# Substitutions in a nanobody designed against UPF0102 protein SAMN02745114_01579

The target was UPF0102 protein SAMN02745114_01579 from Bacillota.

Target sequence: MNNKGRLAEMKAANYLREKGYCLIEHSYKSRFGEIDLIFEYKNFIVFVEVKARGENSIAEPREFVDEIKQKKIISTANLYMMQYKVKLQPRFDVIEVFLENNRIKSIKHLENAFSL

Starting nanobody, numbered sequentially: EVQLVESGGRLVRTGGSLRLSCAASGFGARILNWGWFRQAPGKEREVVAAIILIDGDTWHADSVKGRFTISRDNAKNTVYLQMNSLKPEDTAVYYCAANVILLKDGEWRQYWGQGTQVTVSS

All structures and binding outcomes described here were computed, not measured.

## Trial 1

The starting design received N33M/W108Y. N33 in CDR1 had contacted target N78 and M82, while W108 in CDR3 had rested against target M81, P90 and L116, with a backbone hydrogen bond to Q89. With these substitutions, the binder was predicted to grip better, and it became the running best. M33 also reached target L79, whereas Y108 kept the backbone bond but lost L116. Methionine may suit the nonpolar L79 and M82 better than asparagine, although its effect was not isolated.

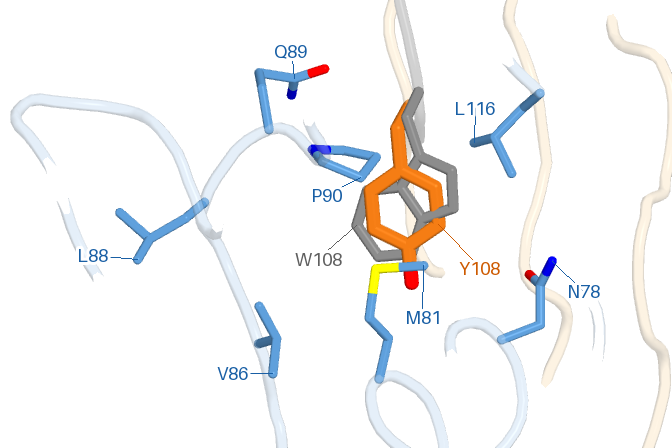
W108Y (old side chain gray, new orange) is shown with target residues in blue, including M81, Q89, P90 and L116. Throughout, dashed lines are the polar contacts of just the one model drawn; only those that persist from model to model count as bonds in the text.

## Trial 2

A29V/M33F changed A29, which had no steady target contact, and M33, which lay against target N78, L79 and M82. The model indicated impaired binding, and the running best stood. F33 retained only N78, suggesting that a rigid ring fitted this helical surface less well than a flexible chain.

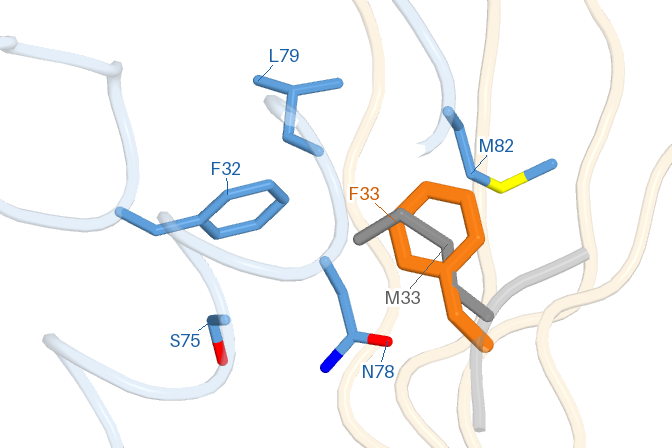
M33F is shown with target N78, L79 and M82.

## Trial 3

In I52V/T58L/Y108K, I52 had touched target F32 and S75, T58 had made a backbone hydrogen bond to target R31, and Y108 had met target M81, P90 and Q89. The set made for a far worse predicted binder and was dropped. No reliable binding geometry emerged, so contacts could not explain the loss.

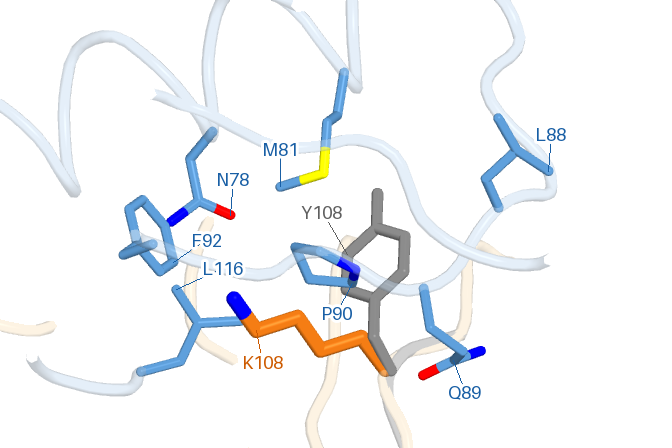
Y108K is overlaid on the earlier pose, near target M81, Q89 and P90.

## Trial 4

N99E/Y108L again replaced the tyrosine beside target M81 and P90, along with N99, which touched target M82 and hydrogen-bonded to the side chain and backbone of N78. The predicted grip loosened sharply, and the running best was retained. The variant could not be placed with confidence. Glutamate lacks asparagine's amide donor and may have disrupted the bonds to target N78.

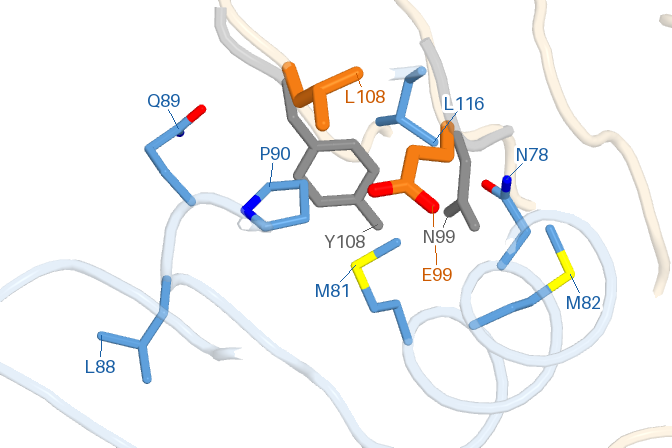
N99E/Y108L is overlaid on the earlier pose, near target N78, M81, M82 and P90.

## Trial 5

I54W/I101V altered I54, then without a steady target contact, and I101, which touched target L116. The modeled pair appeared to enhance binding and was carried forward. W54 settled against target I74 and S75, and V101 kept L116, although binder D55 lost its salt bridge to target K71. The large indole probably covered helical surface that isoleucine had left open.

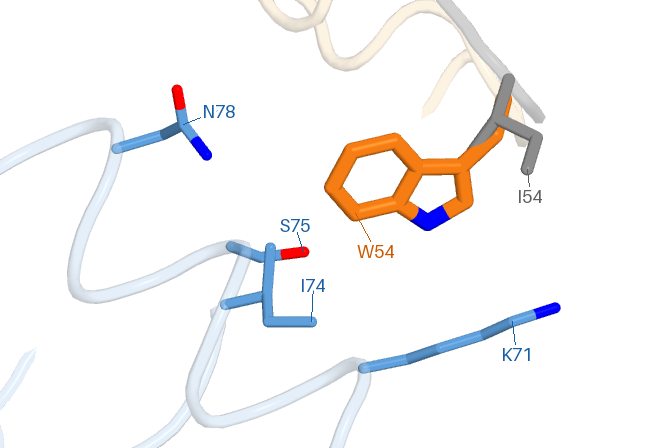
I54W is shown with target K71, I74, S75 and N78.

## Trial 6

L102S/Q110M replaced L102, which had no steady partner, and Q110, which hydrogen-bonded to the backbone of target M81. With both present, the predicted hold stayed about the same, and the running best was unchanged. M110 touched target M82, and binder R45 gained a backbone hydrogen bond to target K85, perhaps offsetting the lost bond.

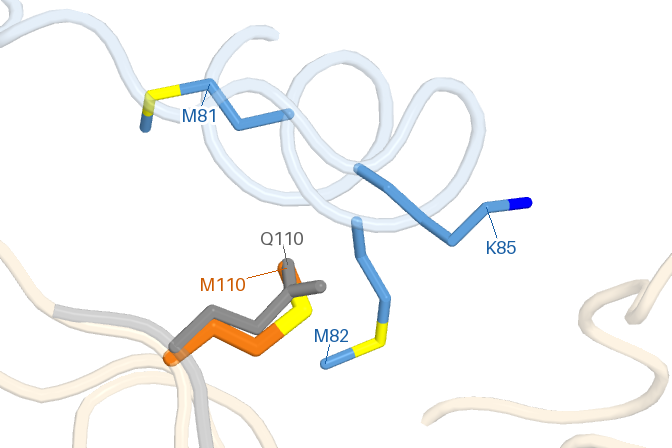
Q110M is shown with target M81, M82 and K85.

## Trial 7

M33A/W54I/Y108W affected M33 (on target N78, L79 and M82), W54 (on target I74 and S75) and Y108 (on target M81, P90 and L116). This binder was predicted to grip worse and was set aside. A33 kept only M82, I54 touched K71 and I74, and W108 exchanged L116 for V86. The smaller side chains at 33 and 54 plausibly covered the target helix less well.

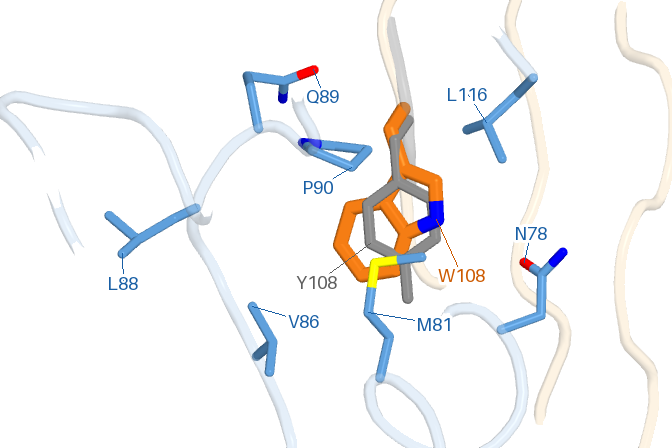
Y108W is shown with target M81, V86, P90 and L116.

## Trial 8

In W34M/I52V/Y108G, W34 had grazed target M82, I52 had contacted target F32 and S75, and Y108 had covered target M81, P90 and L116. The model indicated improved binding, and the variant became the running best. M34 remained marginal, V52 kept only F32, and G108 preserved the backbone hydrogen bond to target Q89. Binder M33 and W54 newly reached target F32 and K71, respectively, and binder R45 gained a backbone bond to target K85. Removing bulk may have let the loops settle better; the ring at 108 was dispensable in this combination.

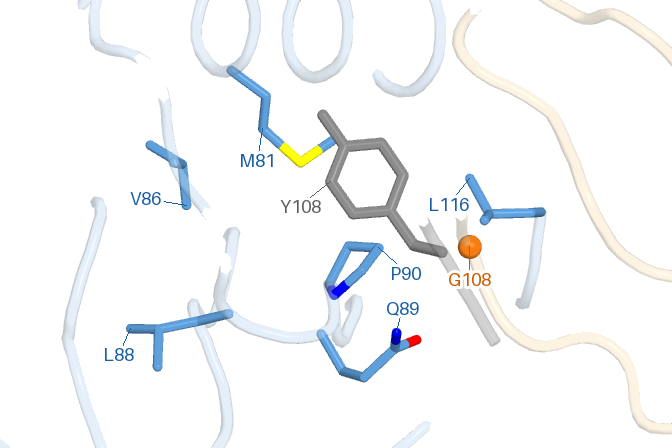
Y108G is shown with target M81, Q89, P90 and L116.

## Trial 9

G35F/W59V/G108Y changed G35, which skimmed target M82, W59, which spanned target R31, F32, L79 and Q83, and G108, bonded through its backbone to target Q89. It made for a worse predicted binder and was not kept. In a shifted pose, F35 took over target L79 and M82 from binder M33, and V59 held only target R31 and F32. Crowding at 35 or the lost indole may have outweighed the contacts that Y108 restored.

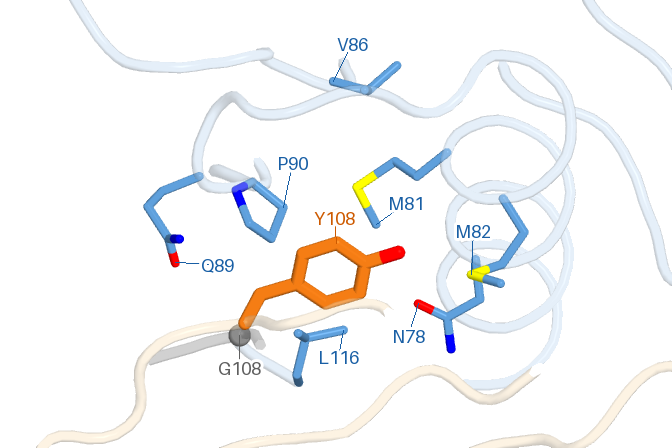
G108Y is shown with target M81, Q89, P90 and L116.

## Trial 10

W54Y/D57W/N99I replaced W54 (on target K71, I74 and S75), D57 (salt-bridged to target R31 and touching F32) and N99 (hydrogen-bonded to target N78). The predicted grip loosened greatly, leaving the trial 8 design as the running best. No dependable pose was found. The new side chains could supply neither the salt bridge nor the amide's hydrogen bonds, a possible cause.

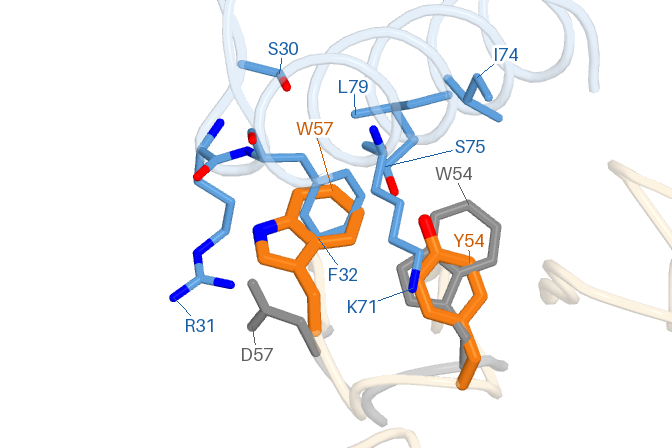
W54Y and D57W are overlaid on the earlier pose, near target R31, F32, K71, I74 and S75.

## Trial 11

A50I/V52I/N99T altered A50, at the fringe of target L79 and M82, V52, against target F32, and N99, against target N78 and M82. As modeled, it appeared to impair binding severely and was discarded. Its placement was uncertain. Threonine may have been too short to bond with N78, or the isoleucines may have crowded the interface.

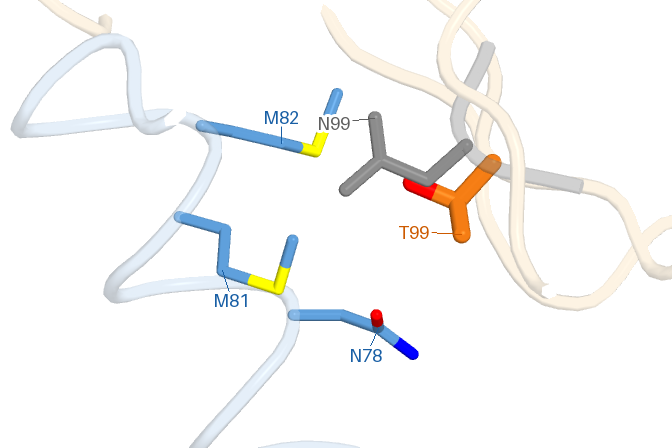
N99T is shown with target N78, M81 and M82.

## Trial 12

In R30S/L32F/W54V, R30 had brushed target L116, L32 had leaned on it, and W54 had covered target K71, I74 and S75. With these substitutions, the hold was expected to loosen greatly, and the running best stood. The pose shifted: the binder's new F32 reached target I74, S75, N78 and L116, while S30 and V54 had no steady contacts. Neither this ring nor new salt bridges to target K71 seemed to compensate for the tryptophan.

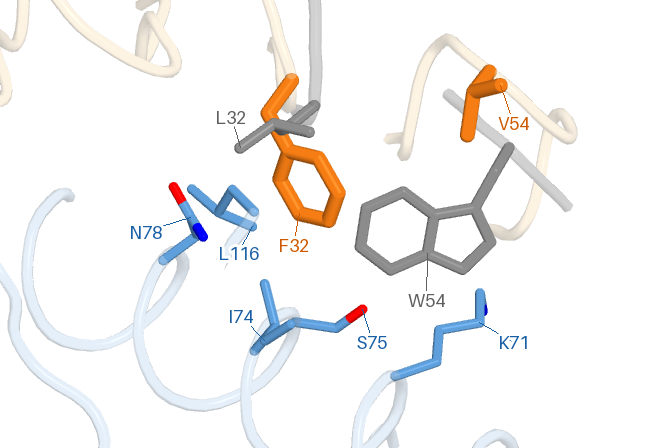
L32F and W54V are shown with target K71, I74, S75, N78 and L116.

## Trial 13

R30V/L32W changed the same neighbors of target L116 while leaving binder W54 intact. This binder was predicted to grip far worse and was dropped. W32 added target I74 and N78, V30 made no steady contact, and binder W59 lost target Q83. The contacts did not readily explain so large a loss, but together with trial 12 it suggested that bulk at 32, removal of R30, or both were unfavorable.

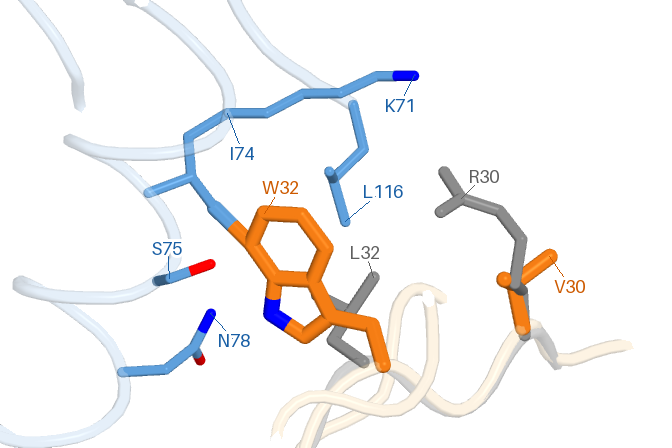
R30V/L32W is shown with target I74, N78 and L116.

## Trial 14

E107Q/Q110G replaced CDR3 residues that only lightly touched target Q89 and M82, respectively. The model indicated greatly impaired binding, and the running best was retained. No trustworthy pose resulted, and the slight original contacts left the loss unexplained.

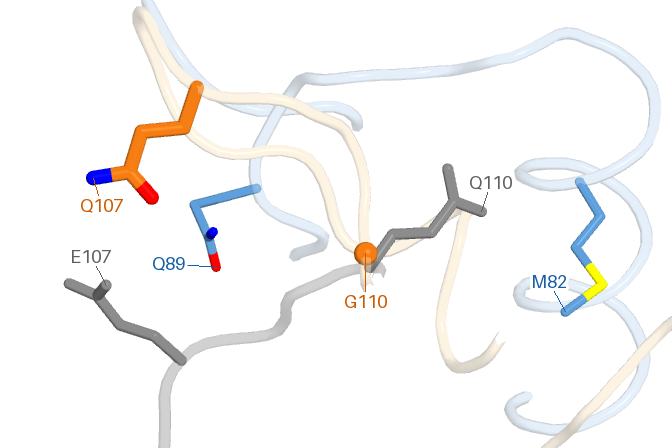
E107Q/Q110G is overlaid on the earlier pose, near target M82 and Q89.

## Trial 15

W54Y/V100Y/V101I changed W54, on target K71, I74 and S75, and the valines by target L116, which V100 grazed and V101 contacted. It made for a far worse predicted binder and was not kept. Y54 retained only K71, Y100 had no steady partner, I101 moved to target N78, and binder G108 lost its bond to target Q89. Reduced helix coverage and a disturbed CDR3 may both have contributed.

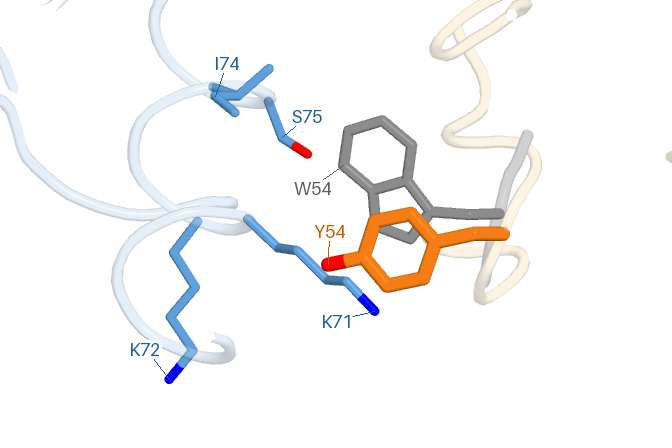
W54Y is shown with target K71, K72, I74 and S75.

## Trial 16

In D57N/W59F, D57 had formed a salt bridge with target R31 and touched F32, while W59 had spanned target R31, F32, L79 and Q83. The predicted grip loosened sharply, and the running best stood. N57 kept F32 without the salt bridge, and F59 kept only F32 and L79. Both conservative substitutions thus released target R31, suggesting that the charge, the larger ring, or both mattered.

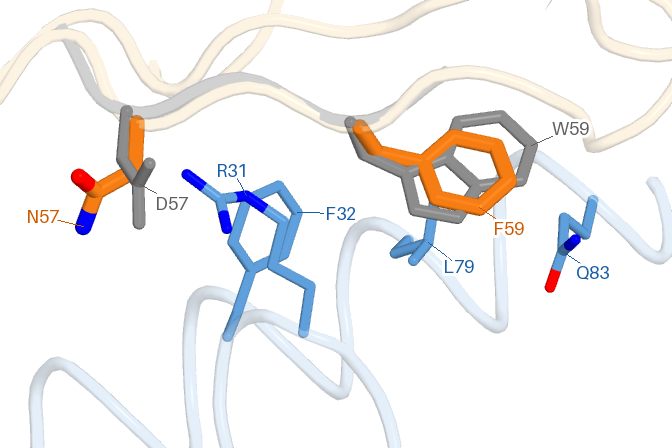
D57N/W59F is shown with target R31, F32, L79 and Q83.

## Trial 17

V52L/W54L replaced V52, against target F32, and W54, against target K71, I74 and S75. The modeled pair appeared to impair binding greatly and was discarded. L52 added target S75, but L54 made no steady contact and binder W59 lost target R31. Leucine's hydrophobicity was probably no substitute for the indole's reach.

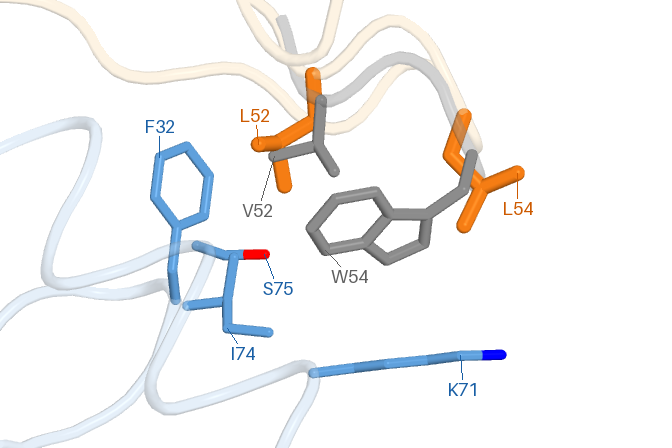
V52L/W54L is shown with target F32, K71, I74 and S75.

## Trial 18

W54Y/N99Y/E107D altered W54 (on target K71, I74 and S75), N99 (bonded to target N78) and E107 (grazing target Q89). With this set present, the hold was predicted to loosen greatly, and the running best was unchanged. The complex could not be modeled reliably. Tyrosine at 99 may have been too large to reproduce the amide's bonds, though the other substitutions could have contributed.

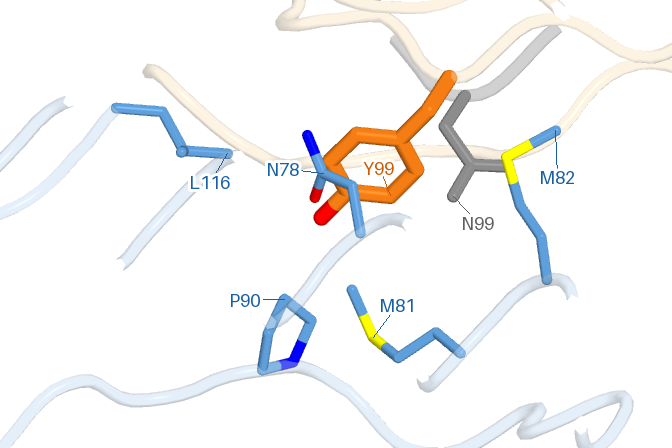
N99Y is shown with target N78, M81 and M82.

## What the predictions favor

The best design overall came from trial 8. It carried N33M/W34M/I52V/I54W/I101V/W108G and was predicted to bind far better than the start, with a confidently modeled interface.

Final sequence: EVQLVESGGRLVRTGGSLRLSCAASGFGARILMMGWFRQAPGKEREVVAAIVLWDGDTWHADSVKGRFTISRDNAKNTVYLQMNSLKPEDTAVYYCAANVVLLKDGEGRQYWGQGTQVTVSS

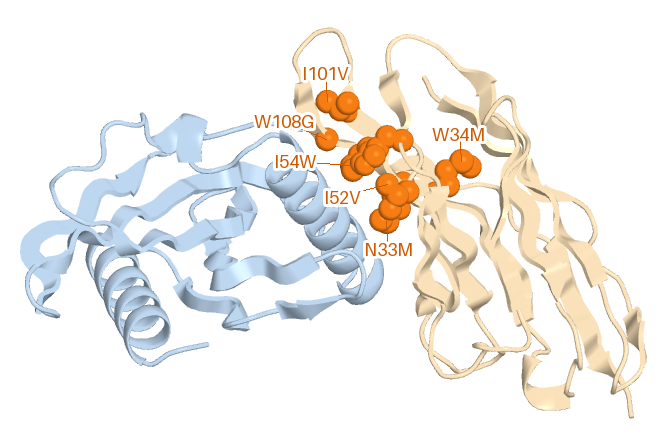
The final complex is shown with the target pale blue, the binder pale orange and side chains differing from the start as orange spheres.

The predictions favored broad nonpolar coverage of the target's helical surface from K71 to Q83. This came from a flexible methionine at binder position 33 and tryptophans at 54 and 59, supported by framework F37 and V47. Binder V52 met target F32, and moderate aliphatic side chains at binder positions 32 and 101 met target L116.

The favored polar anchors were an asparagine at 99 for target N78 and an aspartate at 57 for target R31. Binder E44 added a salt bridge to target K85, and backbone hydrogen bonds linked binder R45, T58 and G108 to target K85, R31 and Q89, respectively. Position 108 needed no side chain for that role.

The predictions disfavored every variant that replaced binder W54, D57, W59 or N99, and none lacking N99 gave a reliable pose. Variants with aromatic residues at binder positions 32, 33 or 35 also fared worse, even when they added contacts, as did E107Q/Q110G at the interface's edge. Because substitutions were always combined, these preferences for individual positions remain inferences.